# Tuning a minibinder against a GCN5-related N-acetyltransferase

The surface this binder covered, on a GCN5-related N-acetyltransferase from Desulfocurvibacter africanus, ran across a helical stretch and the neighboring strands, mixing hydrophobic side chains with polar and charged ones. The structures and outcomes described here all came from computation, and none was measured.

Target sequence: MKIRPYTAEDAQEVLRIWYDASLISHDFVPAEFWEAERENIITIYVPLAETWVAEDAGRVVGFMALIQHVLGGLFVDPAHQGRGIGTALVEFAKARKGPLEVDVFTQNAGARSFYEKRGFRLRNETIHGPTGCPQLTMVMDQ

Starting binder, 82 residues: MSRRGRPLTEEELKEAFREAMREIRRYRREGDMERLMRVLEDFAVEAHRLGDAALAKVFEEVDPDDVEEFLEVLKELKERRR

Backbone model:
């Protein structure tokens, strides 16, 4: 497995992973929200970020979007969970940016546990404006 | 210094976008790529803190020519980084 820069040729796999993972992990948000966001992922959000893909055997299996030290998103193909892909992405991001920051939905217990295990600690709670759902800001100590 | 500031409102993000576009045009004209990158990254952080879907909504409400130019500049900078 290797981590490399996103290119436009990755767009369809990145979109598929983003959509599939979001529907599974954020089932408390109506599916219509994720459907409405599909085009914006590729046209706005990914271009706005420093985006990296995890590739295994020529296949994109995960990706992350960095905005300075803020981990704007991290997604692993649901078919490839449990293989340490998310951990590898976080470690790569930390090596590049130092201590990271991430926002996770309060209701996404799996993501909260994942980040806690990687040294993130709760800093505060806010509301994710577009969905109205509560979210946590988590930060690495060092 | 590790405290997170309060997220901007949508109206504040619109004003931040307009200011960012003025700075982007200035630094692009001057060839100051480091400051251009800084403006883009700082704006991206503020947009993300409000919520990504809120940025898409803001882009529907500001000058579409500014949005097009913003996205073109992003594309140019990412091509240079590769």
């Amino acid at each position: 497995m290797k981590i490399r820069p996103y290119t436009a040729e990755d767009a369809q796999e990145v979109l598929r992973i983003w959509y599939d993972a979001s529907l599974i992990s954020h089932d408390f948000v109506p599916a219509e929200f994720w459907e409405a966001e599909r085009e914006n992922i590729i046209t706005i959000y990914v271009p706005l970020a420093e985006t990296w893909v995890a590739e295994d055997a020529g296949r994109v299996v995960g990706f992350m979007a960095l905005i300075q030290h803020v981990l704007g998103g991290l997604f692993v193909d649901p078919a490839h969970q449990g293989r340490g892909i998310g951990t590898a992405l976080v470690e790569f991001a930390k090596a590049r940016k130092g201590p990271l920051e991430v926002d996770v939905f309060t209701q996404n217990a799996g993501a909260r546990s994942f980040y806690e295990k990687r040294g993130f600690r709760l800093r505060n709670e806010t509301i994710h404006g577009p969905t109205g759902c509560p979210q946590l800001t988590m930060v690495m100590d060092q | 210094m590790s405290r997170r500031g309060r997220p901007l409102t949508e109206e504040e993000l619109k004003e931040a976008f307009r200011e960012a576009m003025r700075e982007i045009r200035r630094y692009r004209r001057e060839g100051d790529m480091e400051r251009l990158m800084r403006v883009l990254e700082d704006f991206a952080v503020e947009a993300h803190r409000l919520g990504d879907a809120a940025l898409a909504k803001v882009f529907e409400e500001v000058d579409p020519d500014d949005v097009e130019e913003f996205l073109e500049v992003l594309k140019e900078l990412k091509e240079r980084r590769r």

In the starting model, the binder's second helix lay against target Leu48, Ile67 and Gln68. Its third met target Glu37, Ile44 and Tyr45, and its fourth reached target Pro47 and Leu48. A script chose the mutations, and each mutant was built on and compared with the best design so far, the current lead.

## Valine 45 to leucine, arginine 82 to leucine

The modelled interaction got stronger, and this mutant became the current lead. On the second helix, Val45 had touched target Ile67 and Gln68, whereas the longer leucine lay against Ile67 and Val70, plausibly a better hydrophobic match. At the binder's tail, Leu82 gave up arginine's hydrogen bond to the target Tyr6 backbone.

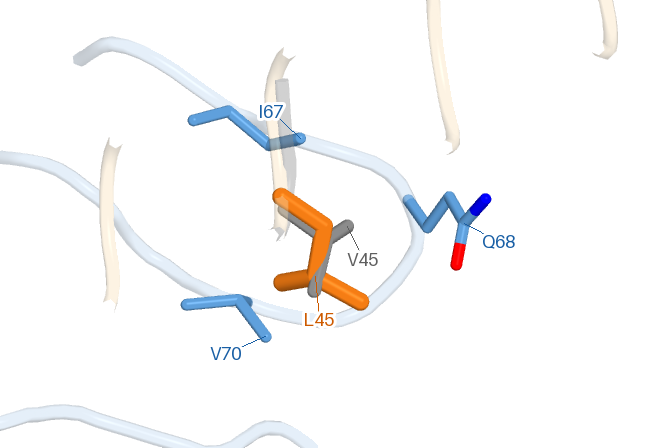
Valine 45 to leucine near target Ile67, Gln68 and Val70, with the old side chain gray, the new one orange and target residues blue. Dashes in these pictures mark polar contacts in a single prediction; the text counts only contacts that most of the models share.

## Glycine 51 to valine, alanine 53 to lysine, phenylalanine 70 to arginine

This trio was predicted to impair binding severely, leaving no reliable placement for the binder. Ala53 had nestled against target Phe33, Glu37 and Pro130, and Phe70 against target Leu48. Long charged side chains may have fitted poorly there, or valine may have strained the loop at Gly51.

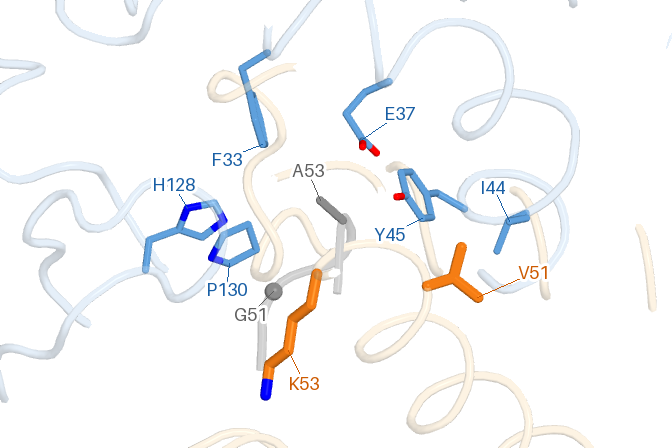
Alanine 53 to lysine and glycine 51 to valine, overlaid on the earlier pose near target Phe33, Glu37 and Pro130.

## Aspartate 42 to histidine, leucine 55 to valine, phenylalanine 59 to valine

The calculation heavily disfavored this mutant and could not position it confidently. Asp42 had hydrogen-bonded to target Gln68, while Leu55 and Phe59, on the third helix, covered target Ile44. Shrinking both together may have left that hydrophobic side chain exposed.

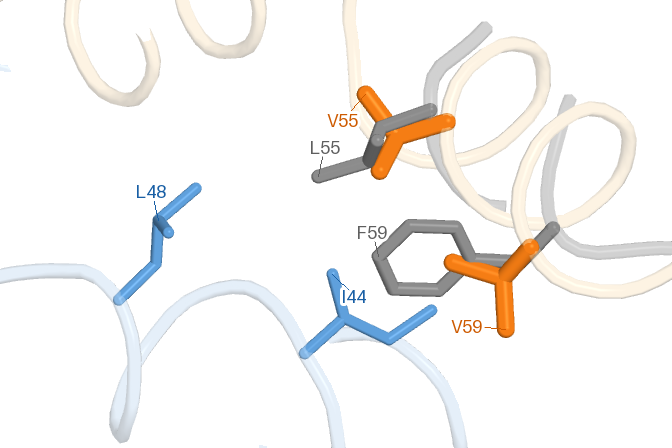
Leucine 55 to valine and phenylalanine 59 to valine, with target Ile44 and Leu48.

## Leucine 50 to asparagine, alanine 53 to asparagine

A weaker binder was expected from this pair. Asn53 kept alanine's contacts, including the backbone hydrogen bond to target Tyr45, and position 50 only grazed target Pro130 before and after. The contacts offered little explanation.

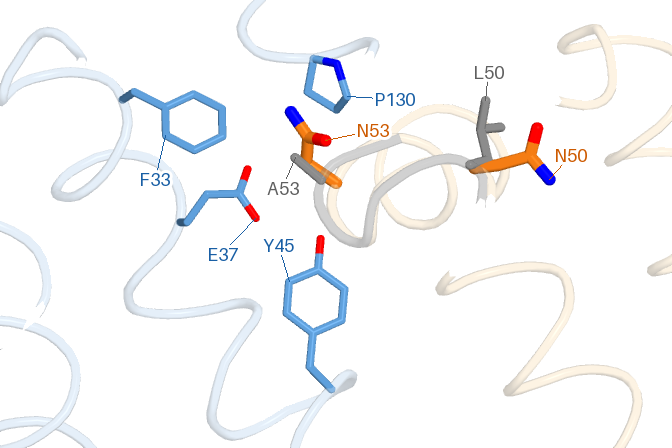
Alanine 53 and leucine 50, each changed to asparagine, near target Phe33, Glu37, Tyr45 and Pro130.

## Alanine 44 to serine, alanine 53 to valine, leucine 74 to valine

Together these mutations were predicted to be harmful. Polar Ser44 loosened alanine's fit against target Leu48 and Ile67, and Val53 lost the backbone bond to target Tyr45. Val74 kept target Leu48 and added Pro47, but binder Arg49 came close to target Arg123, a possible source of repulsion.

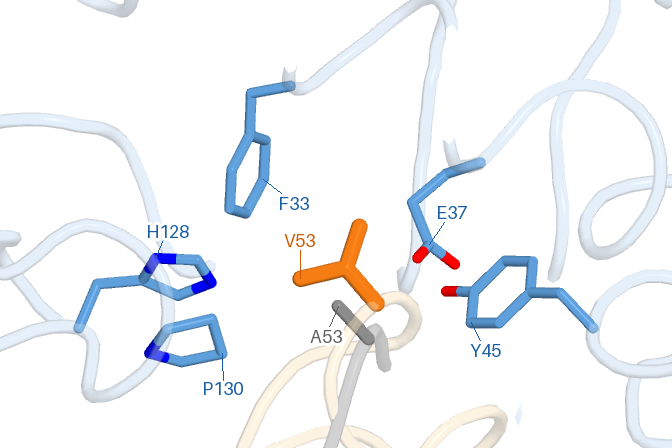
Alanine 53 to valine beside target Phe33, Glu37, Tyr45 and Pro130.

## Leucine 40 to aspartate, alanine 56 to tyrosine

The modelled interaction got weaker. Asp40 lost leucine's faint contact with target Leu48. Where Ala56 had touched target Asn40, tyrosine also reached Glu37 and Ile44 and hydrogen-bonded to the Asn40 backbone. However, binder residues 52 and 53 lost their backbone bonds to target Tyr45, suggesting that the ring displaced its neighbors.

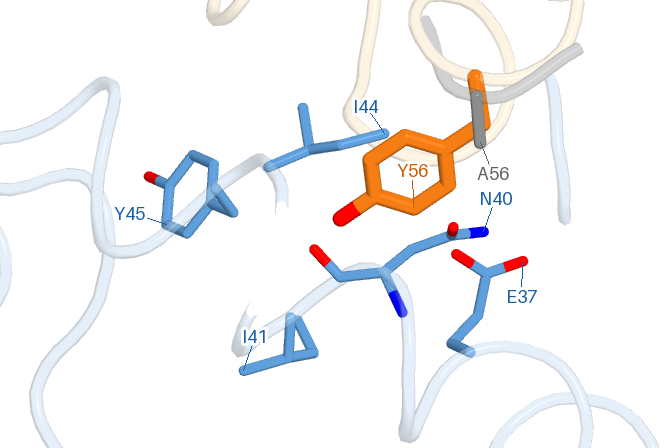
Alanine 56 to tyrosine among target Glu37, Asn40, Ile44 and Tyr45.

## Alanine 44 to glycine, leucine 45 to glutamine

This pair was strongly disfavored by the calculation, and no dependable complex emerged. The original residues had covered target Leu48, Ile67 and Val70. Glycine removes a methyl group and tends to destabilize helices, while glutamine is polar, so either could have undermined this hydrophobic patch.

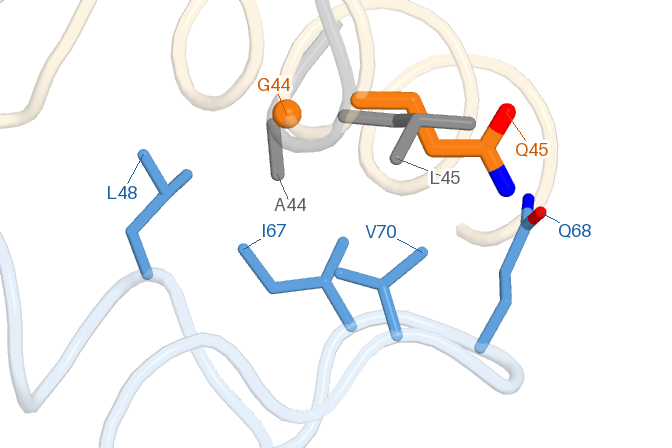
Alanine 44 to glycine and leucine 45 to glutamine, overlaid on the earlier pose by target Leu48, Ile67 and Val70.

## Leucine 40 to methionine, lysine 78 to leucine

These mutations were predicted to be harmless but no help, so the current lead stayed. Met40 made no lasting target contact. On the fourth helix, Leu78 merely brushed target Pro47 and lost lysine's hydrogen bond to the target Ala49 backbone, which apparently mattered little.

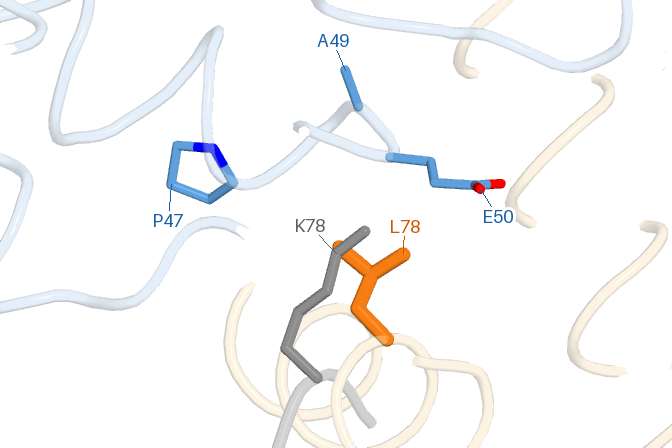
Lysine 78 to leucine near target Pro47, Ala49 and Glu50.

## Leucine 45 to lysine, alanine 54 to glutamine

The mutant was expected to be a far weaker binder, and its placement was uncertain. Ala54 had hardly touched target Pro130, so suspicion fell mainly on the charge introduced where Leu45 had met target Ile67 and Val70.

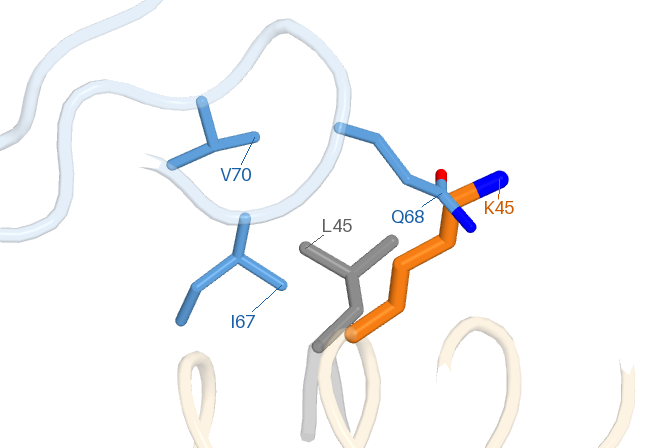
Leucine 45 to lysine, overlaid on the earlier pose beside target Ile67, Gln68 and Val70.

## Leucine 71 to methionine, lysine 78 to histidine

This fourth-helix pair was predicted to improve binding and was carried forward. Leu71 had only skimmed target Thr43, but flexible methionine settled against Thr43 and Ile44. His78 traded lysine's bond to target Ala49 for one to Tyr6, and rested against Tyr6, Ala8 and Pro47. The broader coverage may have outweighed binder Leu55 loosening from target Ile44.

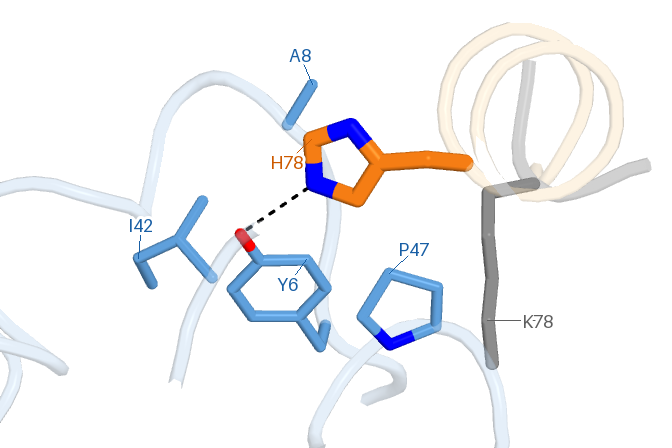
Lysine 78 to histidine near target Tyr6, Ala8 and Pro47, with the old binder overlaid on the new pose.

## Histidine 48 to methionine, leucine 82 to isoleucine

The modelled interaction got much weaker. Met48 retained histidine's contacts with target Ile67 and Gly72, and position 82 still just grazed target Thr7. The binder shifted, though: Ala53 lost its backbone bond to target Tyr45, and Asp52 approached the similarly charged target Glu37. A new salt bridge from binder Arg4 to target Glu101 apparently could not compensate.

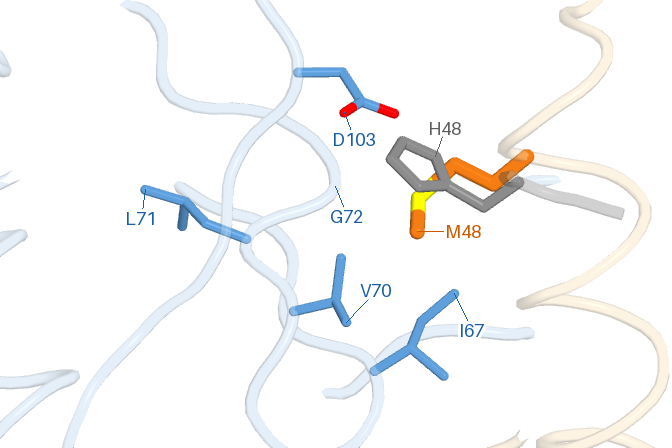
Histidine 48 to methionine beside target Ile67, Val70 and Gly72.

## Glutamate 41 to methionine, alanine 44 to isoleucine, alanine 54 to glycine

These mutations were predicted to be very harmful, with no trustworthy pose. Glu41 and Ala54 had made only glancing contacts, whereas Ala44 had sat against target Leu48 and Ile67. Branched isoleucine may have been too bulky there, though Gly54 could also have unsettled the third helix.

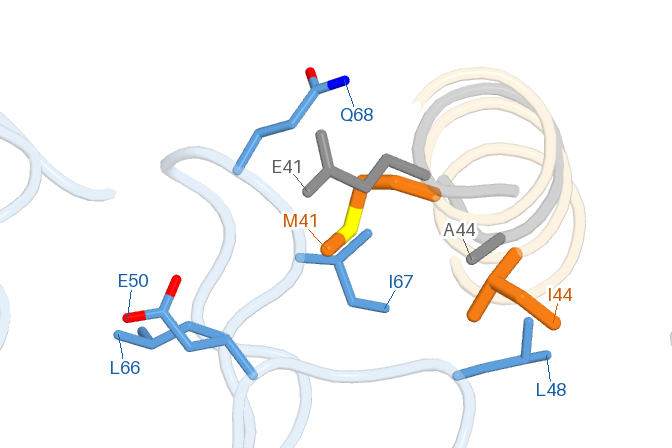
Glutamate 41 to methionine and alanine 44 to isoleucine, overlaid on the earlier pose near target Leu48, Ile67 and Gln68.

## Aspartate 52 to glycine, alanine 53 to glutamine, leucine 55 to alanine

The calculation favored this third-helix trio, making it the current lead. Gly52 kept its backbone bond to target Tyr45 while shedding a negative charge near target Glu37. Gln53 exchanged alanine's contacts with target Phe33, Tyr45 and Pro130 for a hydrogen bond to Glu37, a natural partner for its amide. Position 55 remained marginal. The binder shifted too, bringing His48 onto target Tyr45 and taking Met71 off target Thr43 and Ile44, so no single cause stood out.

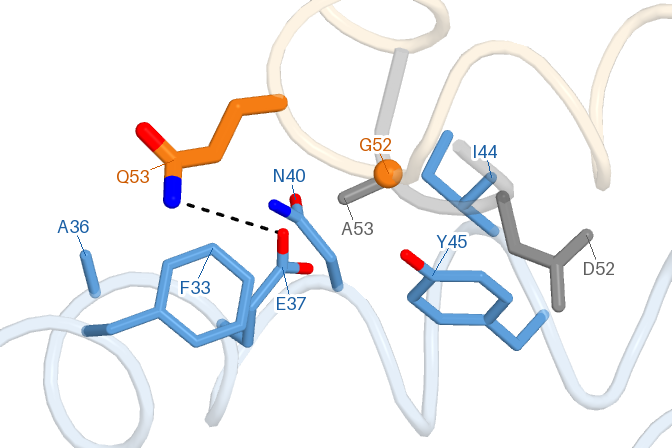
Alanine 53 to glutamine and aspartate 52 to glycine near target Glu37 and Tyr45, with the old binder overlaid on the new pose.

## Arginine 4 to lysine, methionine 33 to glutamate, leucine 82 to histidine

A stronger binder was expected, and all three mutations were kept. Arg4, in a loop, had paired with target Glu101 but lay near the positive target Arg123. Lys4 paired with target Asp103 instead, perhaps easing repulsion. His82 rested on target Pro5 and Trp52, as leucine by then had, and position 33 stayed clear of the target. Binder Arg81 lost a salt bridge to target Glu50.

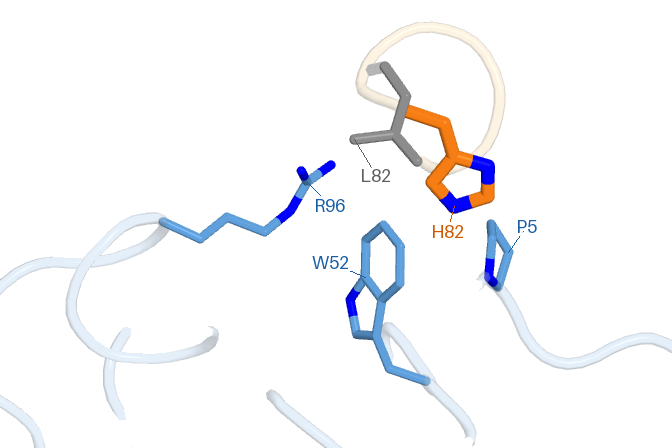
Leucine 82 to histidine with target Pro5, Trp52 and Arg96.

## Methionine 71 to valine, histidine 82 to arginine

This pair was predicted to impair binding. Met71 had come to lie on target Pro47 and Leu48, and the shorter valine scarcely reached Pro47. Arg82 lost histidine's fit against target Pro5 and Trp52, only brushing Trp52 and Arg96. Either loss could have contributed.

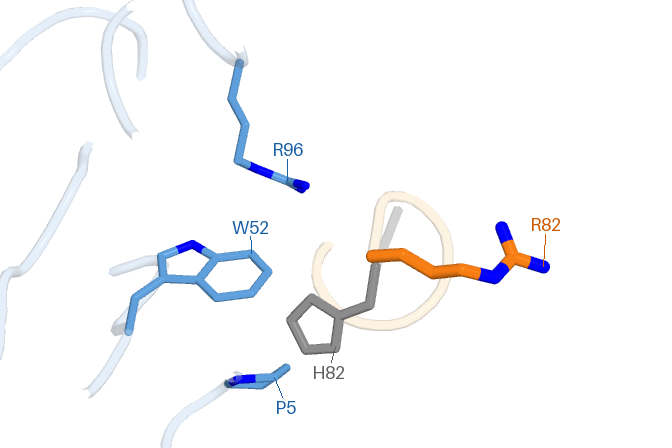
Histidine 82 to arginine near target Pro5, Trp52 and Arg96.

## Lysine 4 to arginine, glutamate 41 to aspartate

The calculation disfavored these conservative swaps. Arg4 lost lysine's salt bridge to target Asp103 and found no stable replacement. Asp41 still touched target Gln68 and avoided glutamate's closeness to target Glu50, but binder His48, Ala56 and Met71 lost contact with target Tyr45, Ile44 and Leu48, respectively. Preserving charge did not preserve the modelled fit.

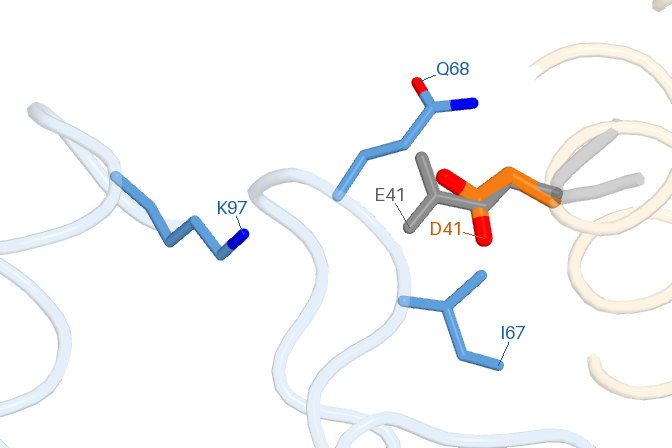
Glutamate 41 to aspartate near target Ile67, Gln68 and Lys97.

## The resulting design

The best design overall was the mutant that introduced Lys4, Glu33 and His82. It also carried Leu45, Gly52, Gln53, Ala55, Met71 and His78. Its interface was modelled confidently, and it was predicted to bind far more strongly than the starting design.

Final sequence: MSRKGRPLTEEELKEAFREAMREIRRYRREGDEERLMRVLEDFALEAHRLGGQAAAKVFEEVDPDDVEEFMEVLKELHERRH

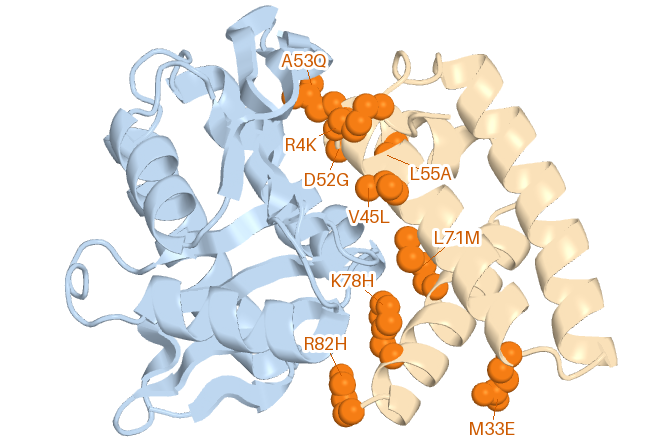
The whole final complex, with the target pale blue, the binder pale orange and side chains that differ from the start as orange spheres.

## What this target wants from a binder

Because mutations came in groups, individual preferences remained inferences. The predictions favored hydrophobic cover for target Ile44, Pro47, Leu48, Ile67 and Val70. On the binder, that meant a small alanine at 44, leucine at 45, alanine at 56, and larger nonpolar side chains at 59, 70, 71 and 74, with His48 against target Tyr45 and Ile67.

Around that core, the favored design bonded Asp42 to target Gln68, the Gly52 backbone to target Tyr45, Gln53 to target Glu37 and Lys4 to target Asp103. His78 lay against target Ala49 and Glu50, and His82 against target Pro5 and Trp52.

The predictions disfavored mutants with polar or charged residues at binder positions 45 or 70, with glycine, serine or isoleucine at 44, with methionine at 48, or with a bulky ring at 56. They also argued against shortening the side chains at 59, 71 and 74, or losing the backbone hydrogen bonding to target Tyr45.